User: The target is a bacterial DUF1841 family protein: MDQYNPERAPEPESWLELDEQERTHLIETWHRVARIKLPNVKVHAVLHAIVENQLALDLDPVVRAMDRLMKEGLTRHDAIHAIGSVVAGHLFDILQANQNDDAGASQAHYYAAVERLTAASWRSGEP
The starting nanobody, numbered sequentially like the target, is: QVQLQESGGGLVQAGGSLRLSCAASAAIRRFAFMGWYRQAPGKERAAAAAAVSEDFTLAADSVKGRFTISRDNAKNTVYLQMNSLKPEDTAVYYCAASRNVALFDYYWGQGTQVTVSS

Modelled complex:
């Protein structure tokens, strides 16, 4: 795989065979070529890659959210950003998790947040 | 199958430093998540630091500024540099890896004991 376009899902096996640095490089390159200005392109590309990895791994809540968000009018790229905002919160939660929380509860909270996403809430900018 | 092996633990006086290493049996460069978790006596295992890429690392508030995680993909190794150690850092430290941070199928190491004496 030598090119990435967020509007066209990559072939899952080919995507998952890349090194993580290769995935983020492809994403950064696309944003640069598309002339999209970002405050932190490296962090943006990592969050983008996590969402693409979850889609390639066929994670049901994420696949359902992608399908729903696009049916509600988001581009695939904007839907990746919506899901990526939930990923960012999840990473933050892992490192601030109460010592009494387990991994199962953390994953359930992530999936529940993904399932709550709507195109309307994303467009309004509400968290 | 991925196997992770920790090393570098031991006994250290408060204020001291240790460097933990985690060697992976498979290419970690494909993994979206590498992390160090710790479990103190009587407590649940909790994340101490995570590397989502070589350039994107996170640390728990309790260790921020003192612990630094790094990954060396060429050596299939992740490190935890622990400075200014405190008695409350006493725990078994576990290396963890996943292709996706949201999956339950983390690969875990066996753990290495870190003991910080006053």
């Amino acid at each position: 795989m030598d090119q990435y376009n967020p509007e066209r899902a990559p072939e899952p096996e080919s995507w998952l065979e890349l090194d993580e640095q290769e995935r983020t490089h492809l994403i950064e390159t696309w944003h640069r070529v598309a002339r999209i200005k970002l405050p932190n392109v490296k962090v943006h590309a990592v969050l983008h890659a996590i969402v693409e990895n979850q889609l390639a791994l066929d994670l049901d809540p994420v696949v359902r959210a992608m399908d729903r968000l696009m049916k509600e009018g988001l581009t695939r790229h904007d839907a990746i950003h919506a899901i990526g905002s939930v990923v960012a919160g999840h990473l933050f939660d892992i490192l601030q998790a109460n010592q009494n929380d387990d991994a199962g509860a953390s994953q359930a909270h992530y999936y529940a947040a993904v399932e709550r996403l709507t195109a309307a809430s994303w467009r309004s900018g509400e968290p | 199958q991925v196997q992770l092996q920790e090393s570098g633990g031991g006994l250290v006086q408060a204020g001291g430093s240790l460097r933990l290493s985690c060697a992976a049996s498979a290419a970690i460069r494909r993994f979206a998540f590498m992390g160090w978790y710790r479990q103190a006596p009587g407590k649940e295992r909790a994340a101490a630091a995570a590397a989502v890429s070589e350039d994107f690392t996170l640390a728990a508030d309790s260790v921020k500024g003192r612990f630094t995680i790094s990954r060396d993909n060429a050596k299939n190794t992740v490190y935890l540099q622990m400075n200014s150690l405190k008695p409350e850092d006493t725990a078994v430290y576990y290396c963890a890896a996943s292709r996706n941070v949201a999956l339950f199928d983390y690969y875990w190491g066996q753990g290495t004991q870190v003991t910080v004496s006053s």

Model: Every structure and binding outcome here is a prediction from a computed model, not a measurement.

User: How does the nanobody fare with Arg29 to Val, Ala50 to Arg, Asp55 to Glu and Leu58 to Met?

Model: This candidate scores below the starting design, which remains the parent. Its placement is too uncertain to read contacts from. Valine cannot keep Arg29's salt bridge to target Asp19, but any of the four edits could be responsible.

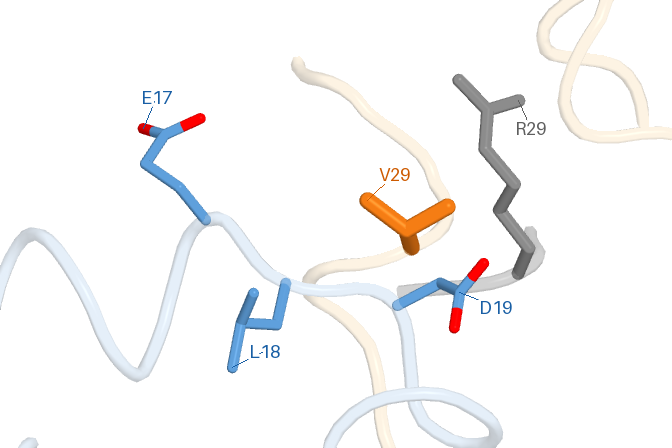
Arg29 to Val near target Glu17, Leu18 and Asp19, with the old side chain gray, the new one orange and target residues blue. In every panel, a dashed line is a polar contact in that particular model; only those that persist from model to model count as bonds in the text.

User: What about Ala59 to Phe with Phe104 to Gln?

Model: The pair is predicted to bind more weakly. In the parent, Ala59 grazes target Leu95, and Phe104 rests against target Ala103 and Gln107. The candidate has no reliable modelled position, so the cause stays open.

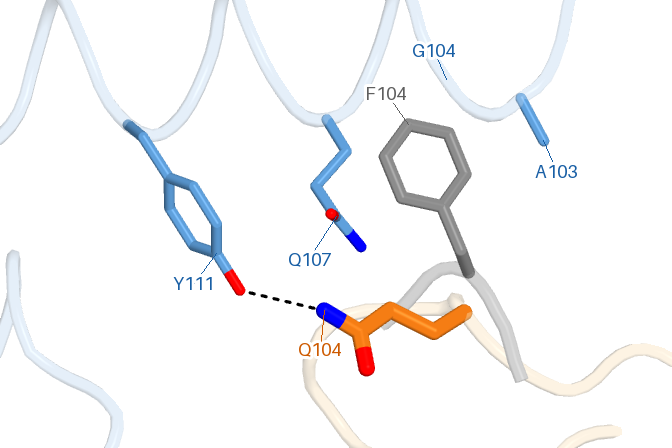
Phe104 to Gln beside target Ala103, Gly104, Gln107 and Tyr111.

User: And Arg29 to Ser, Phe33 to Trp, Asn100 to Gln and Phe104 to His?

Model: This one scores above the parent and replaces it. Trp33 in CDR1 reaches the target's hydrophobic Leu91, Ile94 and Leu95, where phenylalanine makes no lasting contact. Ser29 trades the salt bridge to target Asp19 for a hydrogen bond, His104 adds one to target Gln107, and residue 100 moves from target Gln54 to Leu57. The larger ring plausibly helps, though no edit is isolated.

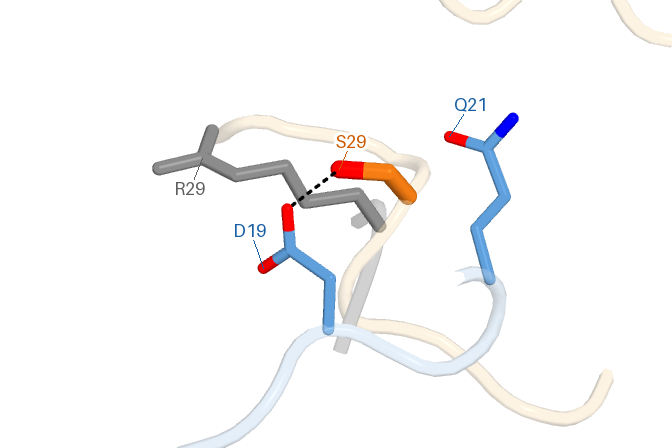
Arg29 to Ser with target Asp19 and Gln21.

User: Next, Arg30 to Asn, Ser53 to Arg and Glu54 to Asp?

Model: The candidate scores far below the parent, with no trustworthy placement. Arg30 lies against target Asp19 in the parent, while Ser53 and Glu54 skim target Val46 and Gln21. Arginine may be too bulky at 53, but that is a guess.

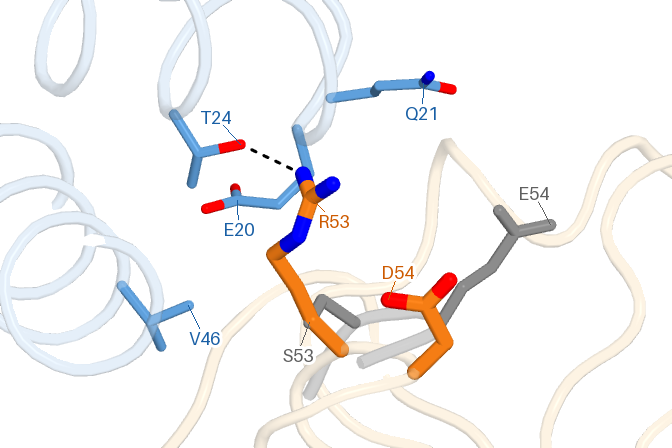
Ser53 to Arg and Glu54 to Asp near target Glu20, Gln21, Thr24 and Val46.

User: What does Ala102 to Gly do alone?

Model: It is predicted to bind more tightly and becomes the parent. In CDR3, alanine sits against target His90 and Ile94, which glycine only brushes, while binder Phe56 gains target Leu47. The contacts do not clearly explain the gain; glycine's flexibility may let the loop settle better.

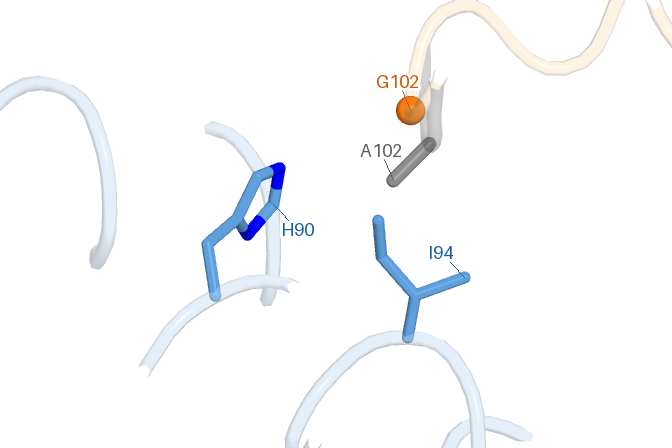
Ala102 to Gly beside target His90 and Ile94.

User: And Phe56 to Leu?

Model: Predicted binding is much weaker. The CDR2 phenylalanine spans target Val43, Val46, Leu47 and Leu91, whereas leucine keeps only Val46. Binder Ser29 also loses hydrogen bonds to target Asp19 and Gln21. Reduced hydrophobic coverage probably costs something in this setting.

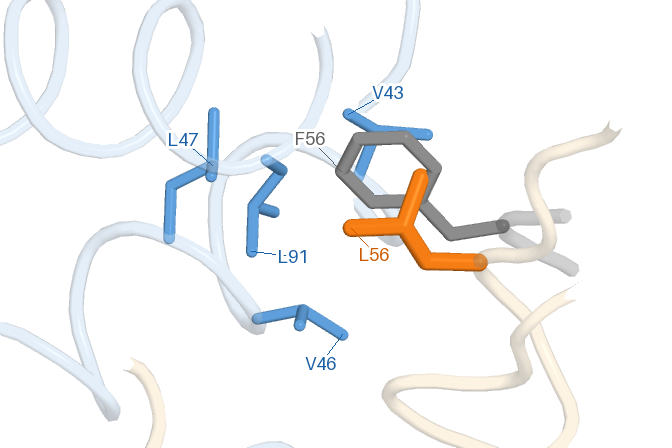
Phe56 to Leu among target Val43, Val46, Leu47 and Leu91.

User: Suppose Phe56 to Leu comes with Ala32 to Met and Asp55 to Gly?

Model: That scores below the parent. Leu56 again holds only target Val46, and Gly55 gives up most of the aspartate's contact with target Lys42. Residue 32 leaves target Glu20 for Ala49 and Ile50. The drop is smaller than with Leu56 alone, so the other edits may partly compensate.

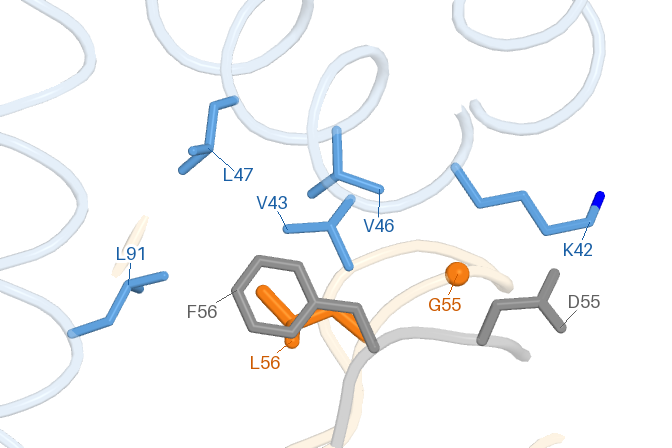
Phe56 to Leu and Asp55 to Gly near target Lys42, Val43, Val46, Leu47 and Leu91.

User: How about Asp55 to Tyr with His104 to Pro?

Model: Weaker binding is predicted. Tyr55 still lies against target Lys42, though without a complementary charge. Pro104 loses histidine's contact with target Ala103 and restricts the backbone. Either edit could account for the result.

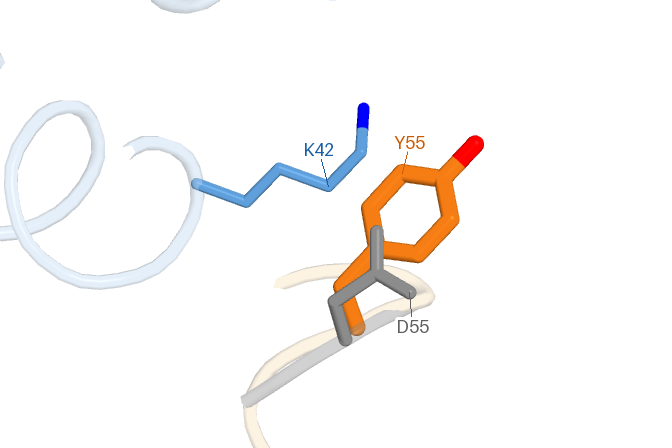
Asp55 to Tyr beside target Lys42.

User: What happens with Trp33 to Tyr?

Model: It scores below the parent. Tryptophan leans on target Ile94, while tyrosine finds no consistent partner. A smaller ring with a polar hydroxyl seems less suited to this greasy surface.

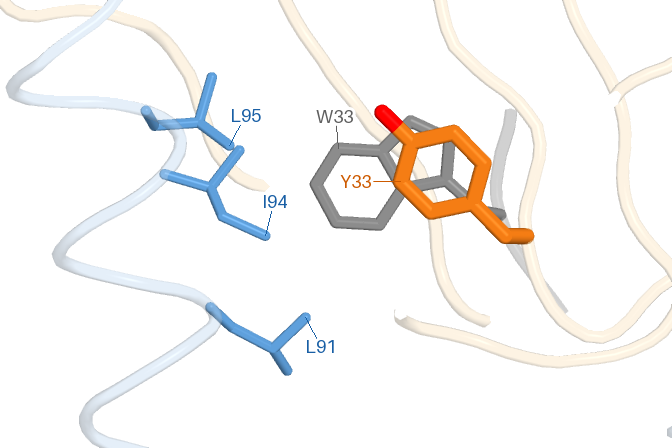
Trp33 to Tyr near target Leu91, Ile94 and Leu95.

User: And Asp55 to Gly, Phe56 to Leu and Ser98 to Ala together?

Model: This candidate scores above the parent, and all three edits carry forward. Gly55 only skims target Lys42 and Leu56 keeps only Val46, but binder Ser53 gains target Val46, and binder Glu54 hydrogen bonds to target Gln21. Residue 98 has no stable target contact before or after. Compared with the previous Gly55 and Leu56 candidate, this one keeps Ala32 and adds Ala98, so the cost of Leu56 appears to depend on the surrounding loops.

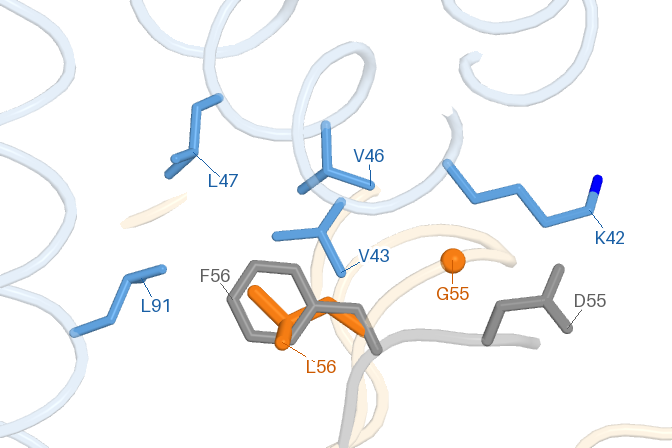
Phe56 to Leu and Asp55 to Gly with target Lys42, Val43, Val46, Leu47 and Leu91.

User: What about Ser53 to Gly with Glu54 to Ala?

Model: Tighter binding is predicted, making this the new parent. Gly53 loosens its contact with target Glu20 and Val46. Ala54 gives up the hydrogen bond to target Gln21 but nestles against both Glu20 and Gln21, and binder Arg30 gains hydrogen bonds to the backbone of target Leu16 and Glu17. Removing bulk and a negative charge beside Glu20 may ease the fit.

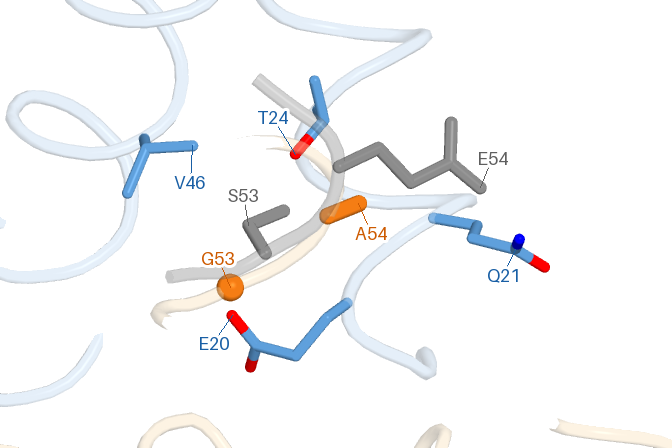
Glu54 to Ala and Ser53 to Gly near target Glu20, Gln21, Thr24 and Val46.

User: How does Trp33 to Ile compare?

Model: It scores below the parent. Tryptophan here covers target Leu91, Ile94 and Leu95, and isoleucine holds none of them steadily. Together with the tyrosine result, this suggests that the position needs reach as well as hydrophobicity.

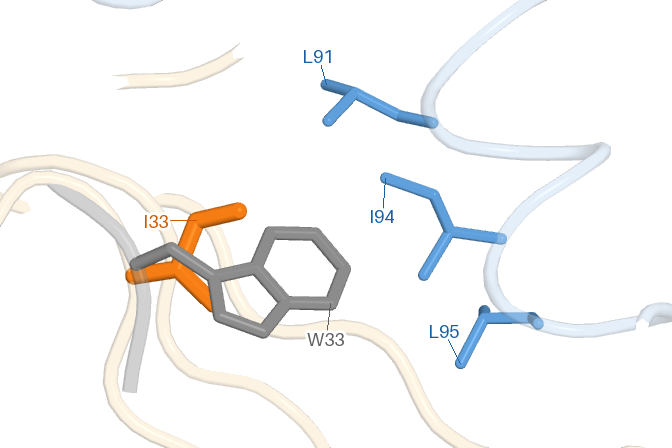
Trp33 to Ile near target Leu91, Ile94 and Leu95.

User: And Leu58 to Glu with His104 to Arg?

Model: The candidate is predicted to bind far more weakly. Leu58 touches target Leu91 and Leu95; glutamate keeps only Leu95 and puts a charge against a nonpolar surface, which is likely costly. Arg104 also retains little of histidine's contact with target Gly104 and Gln107, so both may contribute.

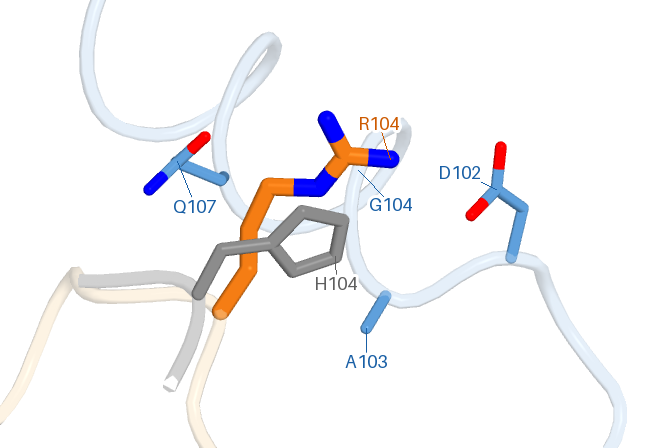
His104 to Arg beside target Asp102, Ala103, Gly104 and Gln107.

User: What about Ala54 to Pro, Gly55 to Ser, Gly102 to Leu and His104 to Gly?

Model: It scores about level with the parent, which stays. Pro54 adds target Thr24, and Ser55 hydrogen bonds to the backbone of target Lys42. Leu102 swaps a backbone hydrogen bond to target Tyr111 for contact with Val87, His90 and Tyr110, while removing the ring at binder position 104 leaves only a light touch on target Gln107. Gains and losses may cancel.

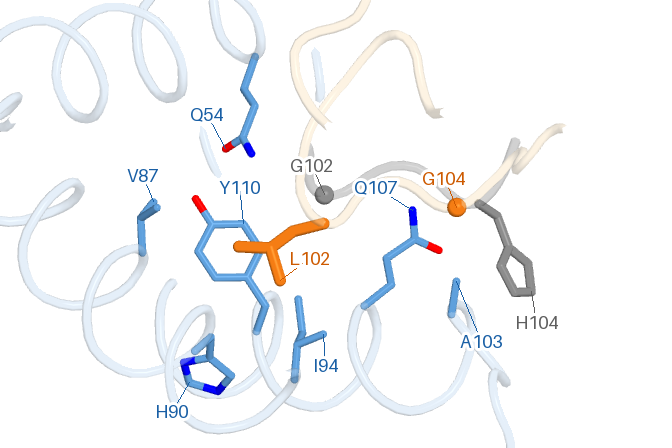
Gly102 to Leu and His104 to Gly near target Val87, His90, Ala103, Gln107 and Tyr110.

User: Next, Arg30 to Tyr, Ala32 to Gly, Leu56 to Thr and Tyr106 to Phe?

Model: These score below the parent. Tyr30 keeps the hydrogen bond to target Glu17's backbone and meets Leu18 and Asp19, but loses the bond to Leu16. Residues 32 and 56 keep their partners, target Glu20 and Val46. Phe106 gains target Ile94, yet binder Leu58 slips off target Leu91. No single cause stands out.

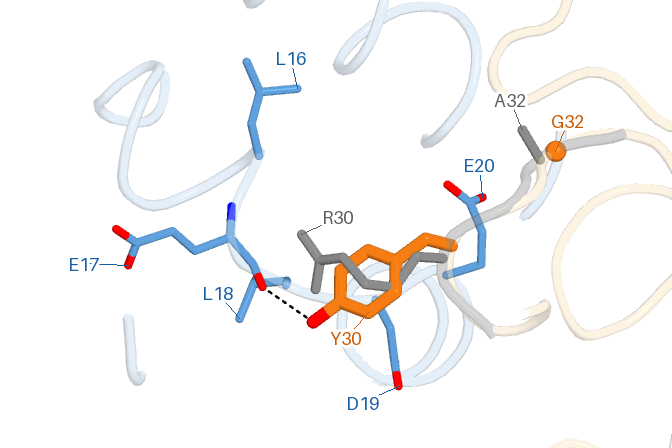
Arg30 to Tyr and Ala32 to Gly along target Leu16 to Glu20.

User: What does Gly53 to His do?

Model: It scores far below the parent. Where glycine scarcely meets the target, histidine hydrogen bonds to Glu20 and presses against Val46, Ala49 and Ile50. However, binder Arg30 loses its bonds to the backbone of target Leu16 and Glu17. The ring may wedge the surfaces apart, which would also fit the arginine candidate at 53.

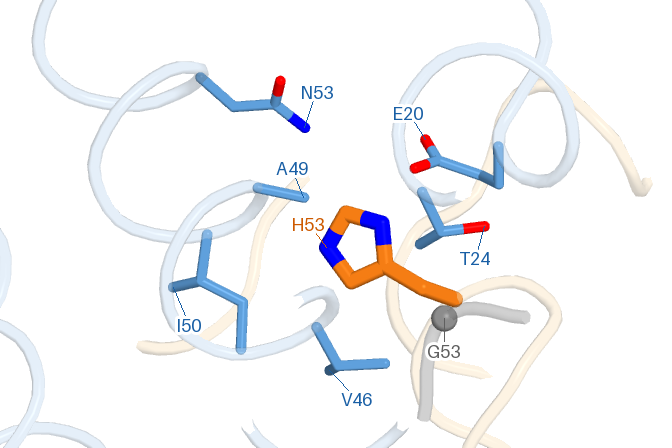
Gly53 to His among target Glu20, Val46, Ala49 and Ile50.

User: And Arg30 to Tyr, Val52 to Leu, Gly102 to Gln and Tyr106 to His?

Model: Much weaker binding is predicted, and the nanobody shifts on the target. Tyr30 loses both of arginine's bonds to the target backbone, and residue 52 moves from target Val46 to Leu91. Gln102 hydrogen bonds to target Gln54 instead of Tyr111, and His106 reaches target Asn98. Binder Trp33 loses target Leu91 and Ile94, so the new polar contacts may come at the expense of the hydrophobic ones.

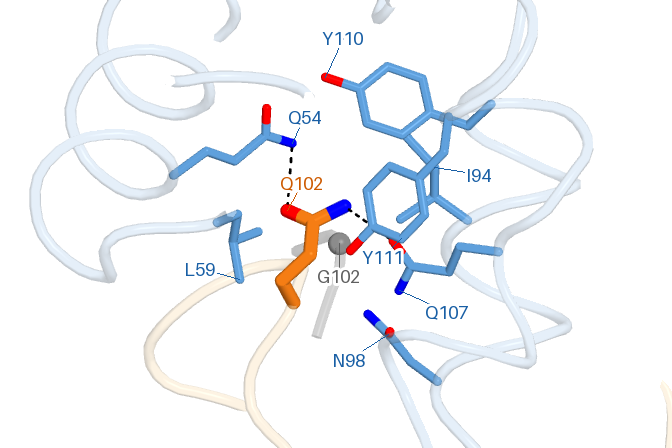
Gly102 to Gln near target Gln54, Leu59 and Tyr111.

User: Which design is best overall?

Model: The parent established by Ser53 to Gly and Glu54 to Ala. It scores far above the start, with a confidently modelled interface, and also carries Ser29, Trp33, Gly55, Leu56, Ala98, Gln100, Gly102 and His104.

Its sequence is: QVQLQESGGGLVQAGGSLRLSCAASAAISRFAWMGWYRQAPGKERAAAAAAVGAGLTLAADSVKGRFTISRDNAKNTVYLQMNSLKPEDTAVYYCAAARQVGLHDYYWGQGTQVTVSS

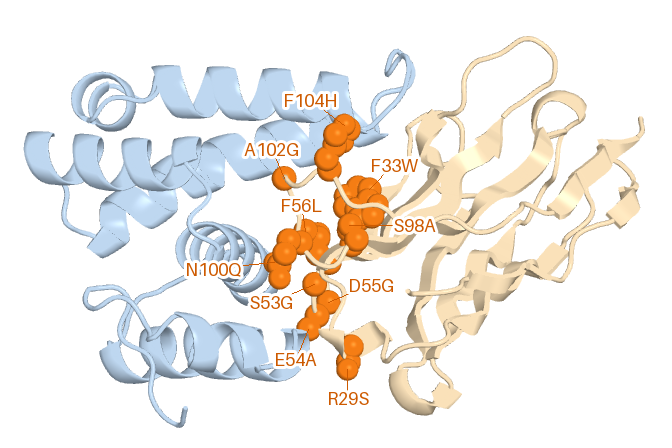
The final complex, with the target pale blue, the binder pale orange and side chains that differ from the start as orange spheres.

User: What does this target want from a binder?

Model: The predictions favor hydrophobic cover for target Leu91, Ile94 and Leu95, from a large tryptophan at binder position 33 and leucine at 58. Binder Val52 and Leu56 cover target Val46, although Leu56 replaces phenylalanine successfully only alongside other edits. Small residues at binder positions 53 and 54 suit the space beside target Glu20, while Ser29 and Arg30 hydrogen bond to the nearby target backbone.

In CDR3, they favor glycine over alanine at 102. Gln100, Val101 and Leu103 meet the target's stretch from Ile50 to Leu59, and His104 rests against target Gln107, though these residues are never changed in isolation.

The predictions argue against shrinking Trp33 or adding bulk at 53 and, less certainly, against a charge at 58 or replacing Arg30. Extra contacts at one position seem to help little when they displace those elsewhere.